The target was the SdrD B-like domain protein of an uncultured archaeon.

Target sequence: MRSSRPKKAQEFEILSVPTPAGSSISGFKIKDLNKNGEWDAGEVGLPDWEIELRGIGVETRHIKMVTFTDATGAYRFDDLPAGKYLIKENLKKGFIPTSKPVIIIKLVKGEDSGNNNFTNRPIPSLIK

Starting minibinder sequence: EIYFVAVKFNGRLIPFPVRADEETVEKLRKSPRMQRFKRRVERSPKFKALKVYREVRRIIKEIL

Backbone model:
Amino acid sequence: MRSSRPKKAQEFEILSVPTPAGSSISGFKIKDLNKNGEWDAGEVGLPDWEIELRGIGVETRHIKMVTFTDATGAYRFDDLPAGKYLIKENLKKGFIPTSKPVIIIKLVKGEDSGNNNFTNRPIPSLIK
Amino acid sequence: EIYFVAVKFNGRLIPFPVRADEETVEKLRKSPRMQRFKRRVERSPKFKALKVYREVRRIIKEIL
């Protein structure tokens, strides 16, 4: 007999995922005050920024993940297999990217790739 | 065996910084608070990934 449950508006499943190779990708989302695309002294992290990870190699194409930056602007993806990945910051109203919004990373087995940073400048307020 | 916890949300995984054995993950899955939130998300198209991330993170911290 078929289930009589109504169709869902959105998918939501809690998963347990085995922790295989232990490779990682991490970085920061940074408010870029001087337009140089780098993390300078006095520049702060941007929280709650959506970061997408997608596998782009044959061994990783099934991988699609999303995370969010924390209060310090930090983000990370743990427990990744070796392979090629694309990391993308999502655009947010009120900000303009000052670094490449997409990073391509090739992970070797067991590698932790850090400092994959994204910088954006806020749109200046109008002065009256 | 050790697992990380994730939510599959509209074809994408939202991973959480939690390492747990199979028993602990099942505790999270079956908790009344998580089940209640799951039902709300499944019934409404207005939940976005950030809100799912925030609420699941909060629920996990409260249970563990």

All structures and outcomes below came from computational prediction, and none was measured in an assay.

The first round applied V7P+K8P+N10G to the starting design. V7 lay against target F12, K8 formed a salt bridge with target E11 and paired backbones with target E13, and N10 hydrogen-bonded to target Q10 and E11. The variant was a far poorer predicted binder and could not be placed reliably on the target. Proline lacks a backbone NH, so consecutive prolines probably disrupted the strand pairing.

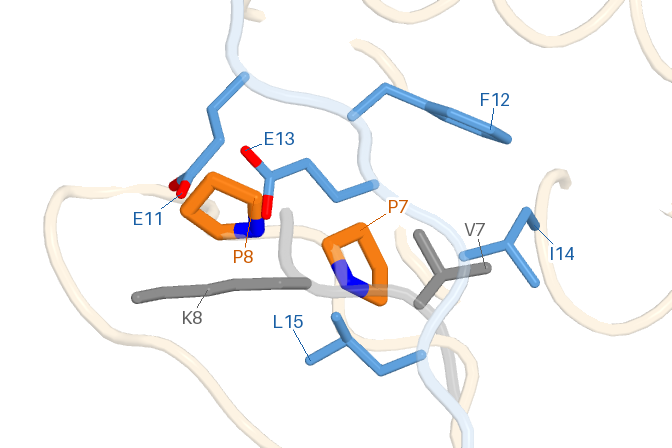
K8P and V7P overlaid on the earlier pose near target E11, F12 and E13, with old side chains gray, new ones orange and target residues blue. Each close-up shows one of several predicted models, with close polar atoms joined by dashes; the discussion ignores those that don't recur across predictions.

Round 2 tested L13F+R43A+L50Y. L13 paired backbones with target K64 and V66 and touched target M65, R43 grazed target A9, and L50 rested on target D48 and F68. Predicted binding was much poorer. F13 reached target L15 and Y50 hydrogen-bonded to target D48, but binder A49 left target F68 and binder R54 lost its salt bridge to target D48. The tyrosine may have crowded its neighbors.

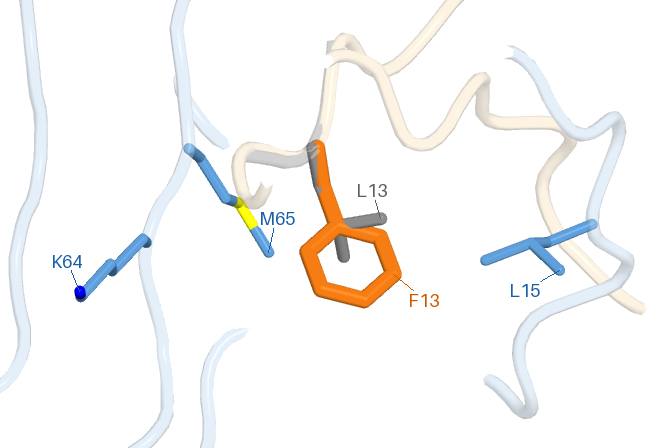
L13F beside target L15, K64 and M65.

In round 3, R12H+P15L+R43L replaced an arginine bridging target E50 and E52, a proline against target M65, and an arginine skimming target A9. This gave a far poorer predicted binder, with no dependable binding pose. Histidine is mostly neutral, so lost charge pairing was a plausible cause.

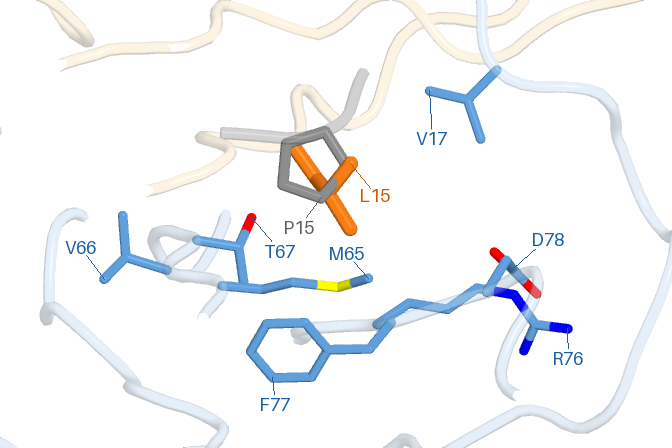
P15L near target M65, V66, T67 and F77.

V5W+G11Y followed in round 4. V5 only brushed target I14 and L15, while the backbone of loop residue G11 hydrogen-bonded to target E11. The design was a poorer predicted binder. W5 found little contact, and although Y11 kept its bond, binder N10 lost one to target E11, perhaps because the turn shifted.

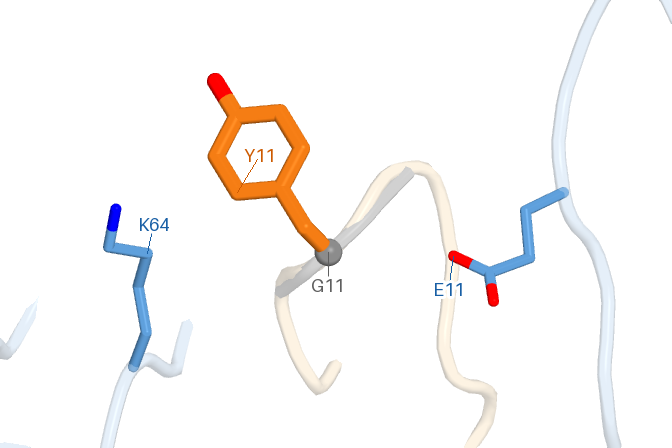
G11Y with target E11 and K64.

Round 5 combined F4A+K8R+E42D. In the first strand, F4 covered target V17, T19 and D79, and K8 contacted target E11 and L15. In the second helix, E42 formed a salt bridge with target K8. The result was a better predicted binder, and all three substitutions were carried forward. A4 and R8 preserved the strand pairing, while D42 made only glancing contact. Binder N10 gained a backbone pairing with target E11, and binder E22 a hydrogen bond to target S16, suggesting a better-seated strand.

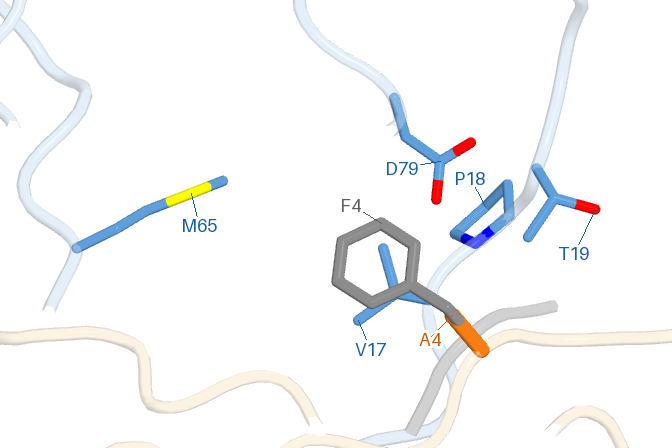
F4A facing target V17, T19 and D79.

Round 6 added R8K+L13W+P45H to this design. R8 lay on target E11 and L15, L13 lay on target M65, and P45 scarcely reached target Q10. A poorer predicted binder resulted. K8 bridged to target E11 but left target L15, which W13 now touched. Binder N10 and G11 each lost a hydrogen bond to target E11, so the bulky indole may have displaced the turn.

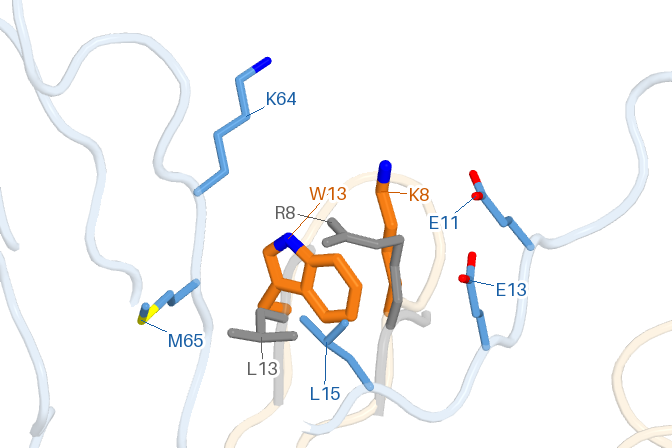
L13W and R8K among target E11, L15 and M65.

In round 7, L50I+R54K altered the third helix, where L50 contacted target D48 and F68 and R54 paired with target D48. This was a better predicted binder and became the best design so far. Both new residues kept those interactions, retaining a hydrophobe by the ring and a positive charge by the acid. Binder V41 newly touched target Q10, but the contacts did not clearly explain the gain.

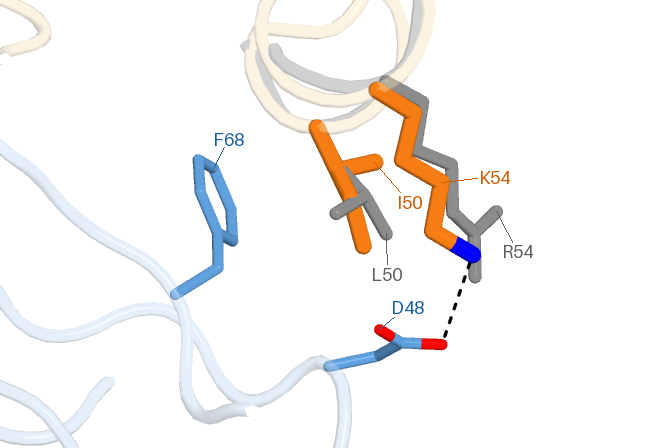
L50I and R54K opposite target D48 and F68.

Round 8 introduced A4F+K30R. A4 met target V17 through its backbone, and K30 had no lasting target contact. The variant was a poorer predicted binder, even though F4 regained contact with target V17, T19 and D79. Together with round 5, this suggested that a small side chain suited position 4, although neither round changed it alone.

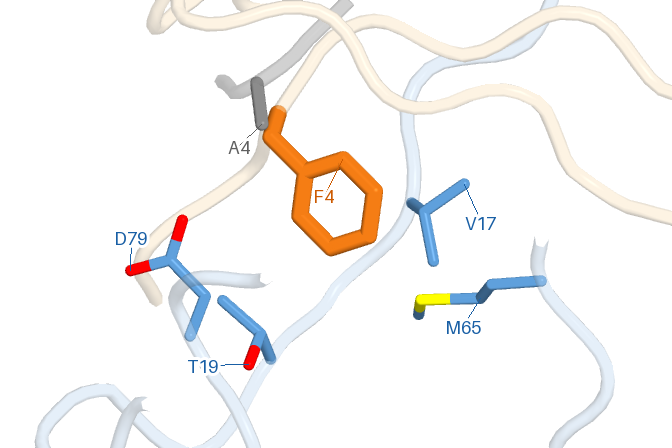
A4F near target V17, T19 and D79.

I14V+F37W, in round 9, changed residues that rested on target V66 and F12, respectively. Predicted binding was far poorer. V14 hardly reached target V66, while W37 stayed on target F12, and binder V41 and S44 lost contact with target Q10. Underfilling one site and overfilling the other could both have contributed.

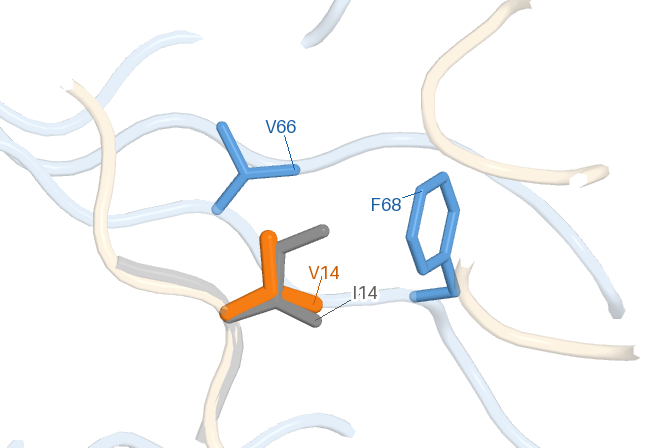
I14V beside target V66 and F68.

Round 10 tested Y3L+E22M+K54I. Y3 spanned target S16, V17 and P18, E22 hydrogen-bonded to target S16, and K54 bridged to target D48. The combination made a much poorer predicted binder. L3 no longer reached target P18, and the nonpolar M22 and I54 could not keep the hydrogen bond or salt bridge. These losses probably added up.

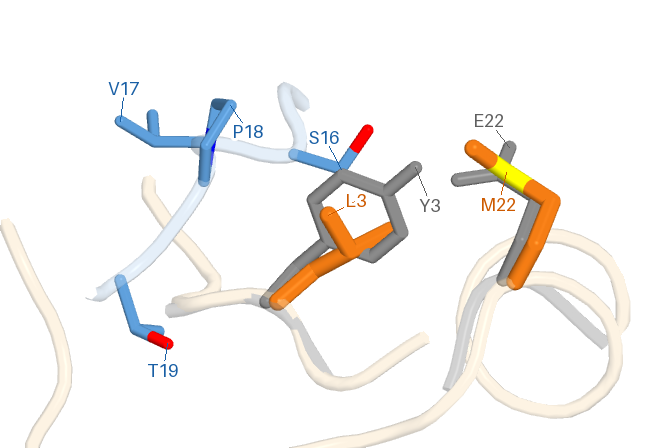
Y3L and E22M along target S16 to T19.

In round 11 the substitutions were E22P+R29N+F37R. E22 bonded to target S16, R29 hydrogen-bonded to the backbone of target I14, and F37 sat against target F12. This was a far poorer predicted binder, whose position on the target was uncertain. A helical proline, a shorter hydrogen-bond donor and a charge in a hydrophobic cluster were all possible causes.

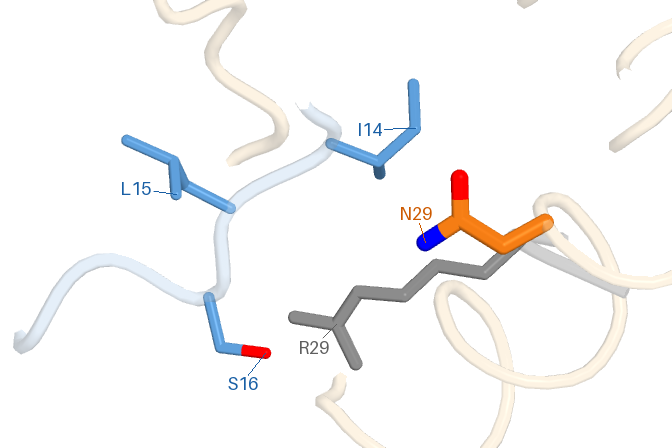
R29N overlaid on the earlier pose near target I14, L15 and S16.

Round 12 applied F37Q+K38A to two second-helix residues that both leaned on target F12. The design came out a poorer predicted binder. Q37 and A38 still touched that ring, but binder M34 no longer did. The smaller side chains likely enclosed it less well.

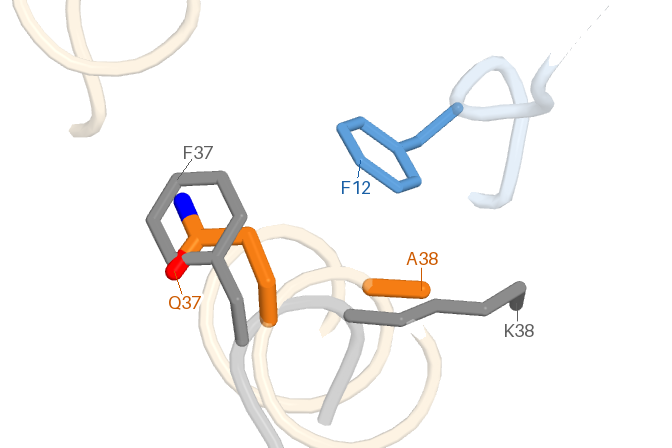
K38A and F37Q around target F12.

R8V+P45Q+V56F came in round 13. In the best design so far, R8 formed salt bridges with target E11 and E13, P45 touched target K8, and V56 touched target F12. The change produced a far poorer predicted binder. V8 kept the backbone pairing without the salt bridges, Q45 moved to target A9, and F56 met target I14 instead of F12. The larger residue at position 56 may have distorted the pocket around target F12.

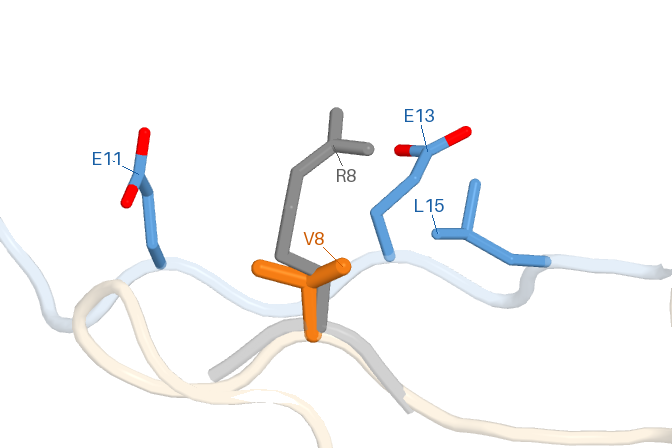
R8V with target E11, E13 and L15.

Round 14 paired R8K+P15I. Besides its salt bridges, R8 lay over target L15, while P15 only grazed target V66 and F77. Predicted binding was poorer. K8 lost contact with target L15 and the bridge to target E13. I15 gained backbone bonds to target V66 and T67, but binder R12 lost its bridge to target E52 and binder L13 its bond to target K64. The second strand apparently tightened at one end and loosened at the other.

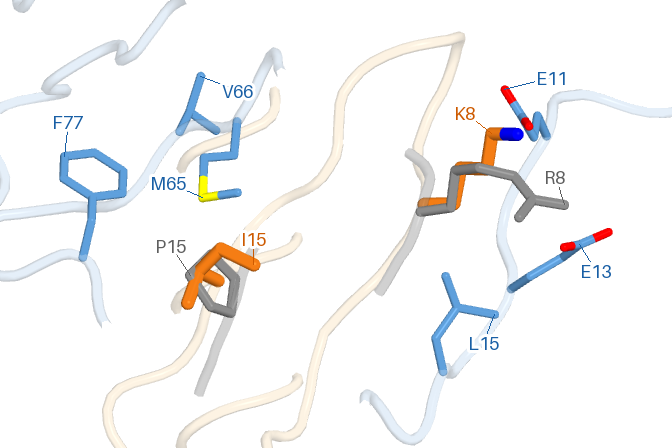
R8K and P15I near target E11, E13, L15, M65 and V66.

Round 15 tried Y3L+L13Y+Y53P. Y3 covered target S16 to P18, L13 ran alongside target K64 to V66, and Y53 contacted target F68. The variant was a much poorer predicted binder, and no reliable complex emerged. Proline may have broken the third helix, although its effect was not isolated.

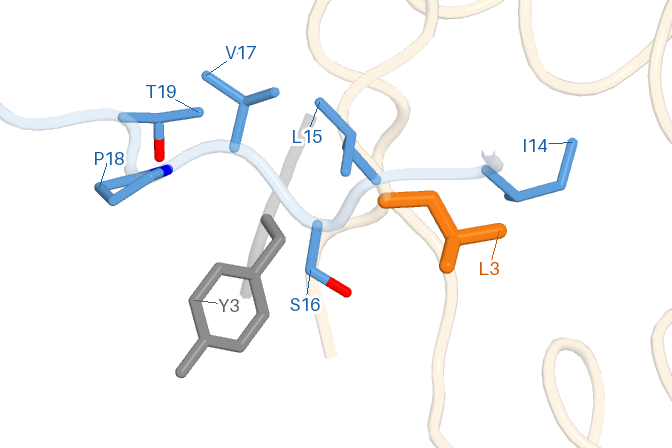
Y3L overlaid on the earlier pose beside target S16, V17 and P18.

In round 16, Y3H+L13I again changed the tyrosine over target S16 to P18 and the leucine on target M65. Predicted binding was essentially unchanged, and the substitutions were not kept. H3 hydrogen-bonded to target S16 and still touched target V17 and P18, while I13 reproduced the leucine's contacts. A ring and a similarly sized aliphatic residue seemed adequate replacements.

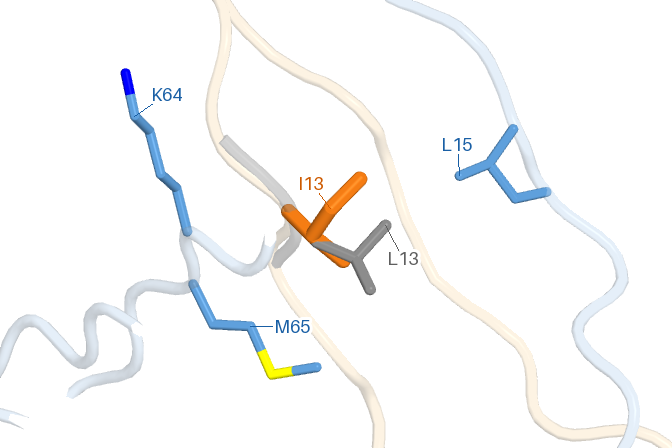
L13I next to target L15, K64 and M65.

Round 17 made Y3E+F47W, replacing the same tyrosine and a loop phenylalanine that lightly touched target Q10. The outcome was a poorer predicted binder. E3 hydrogen-bonded to target S16, and the W47 backbone to target Q10. Like leucine, however, E3 missed target P18, consistent with a preference for a ring at position 3.

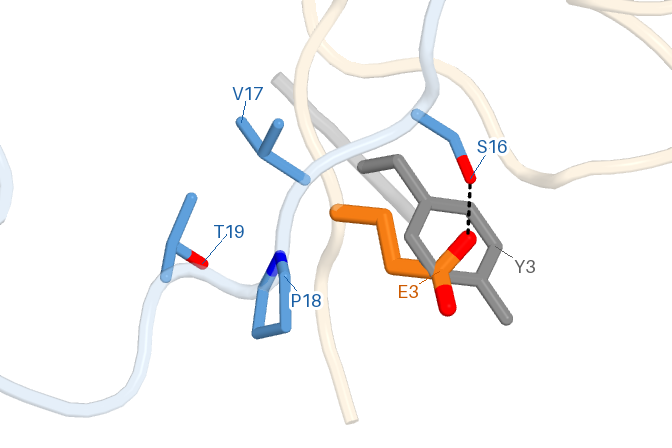
Y3E along target S16 to T19.

R8Y+G11Y+K46R was tested in round 18. R8 bridged target E11 and E13, G11 bonded to target E11, and K46 brushed target Q10. The variant was a comparable predicted binder and was not adopted. Y8 lost the salt bridges but kept the backbone pairing and its contact with target L15, while Y11 and R46 made little or no contact. Covering target L15 may thus have mattered more than charge at position 8, and G11Y alone probably did not explain round 4.

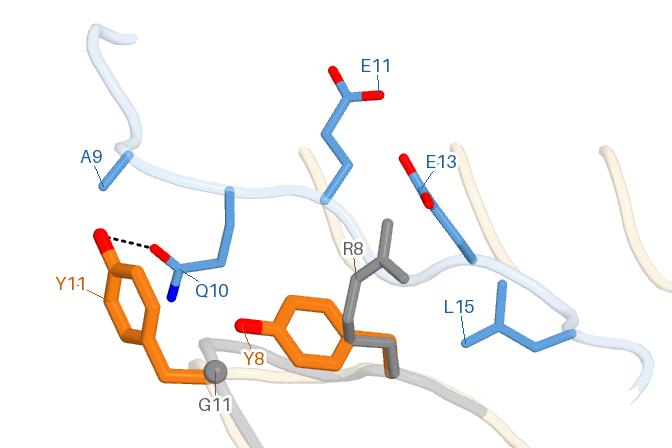
R8Y and G11Y near target A9, E11, E13 and L15.

Round 19 introduced P15L+S44N. P15 had marginal contact with target V66 and F77, and the S44 backbone bonded to target Q10. This yielded a poorer predicted binder. N44 kept its bond, and L15 gained contacts with target M65, V66, T67 and F77. As in round 14, the binder lost its salt bridge to target E52 and its backbone bond to target K64, suggesting that proline had held the strand in a more favorable position.

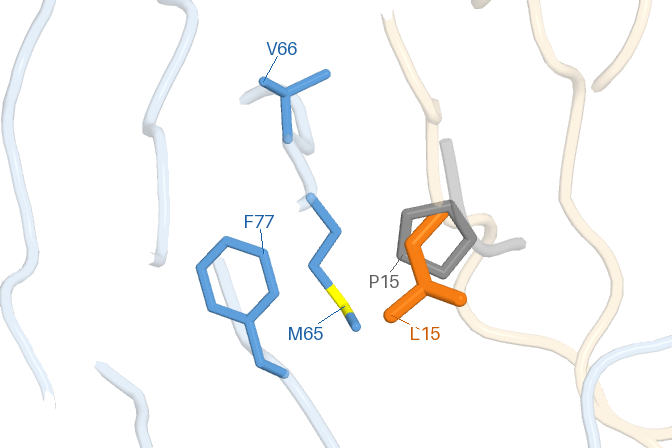
P15L beside target M65, V66 and F77.

The best design overall came from round 7. It carried F4A+K8R+E42D+L50I+R54K and was a better predicted binder than the start, with a confidently modelled interface.

Final sequence: EIYAVAVRFNGRLIPFPVRADEETVEKLRKSPRMQRFKRRVDRSPKFKAIKVYKEVRRIIKEIL

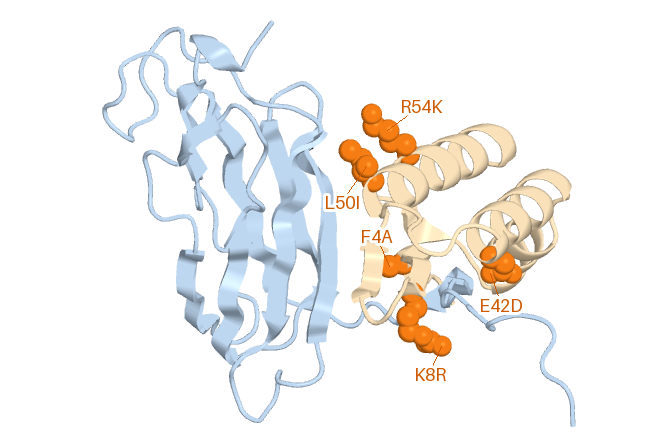
The final complex, with the target pale blue, the binder pale orange and side chains that differ from the start as orange spheres.

The predictions favored a binder that paired backbones with two target strands: binder A4, A6 and R8 with target V17, L15 and E13, and binder L13 with target K64 and V66. Target F12 was enclosed by binder V7, M34, F37, K38, V41, V52 and V56, and target F68 was covered by binder A49, I50 and Y53. Positive binder residues met target acids, R12 at E50 and E52, R19 at D79 and K54 at D48.

Because substitutions always came in groups, preferences at single binder positions remained inferences. They pointed to a ring at 3, a small residue at 4, a long side chain over target L15 at 8, leucine or isoleucine at 13, isoleucine at 14 and 50, proline at 15 and phenylalanine at 37. The predictions disfavored new prolines in strands or helices, aromatics at 13, changes of size or polarity around target F12, and loss of the positive charges at 12 and 54.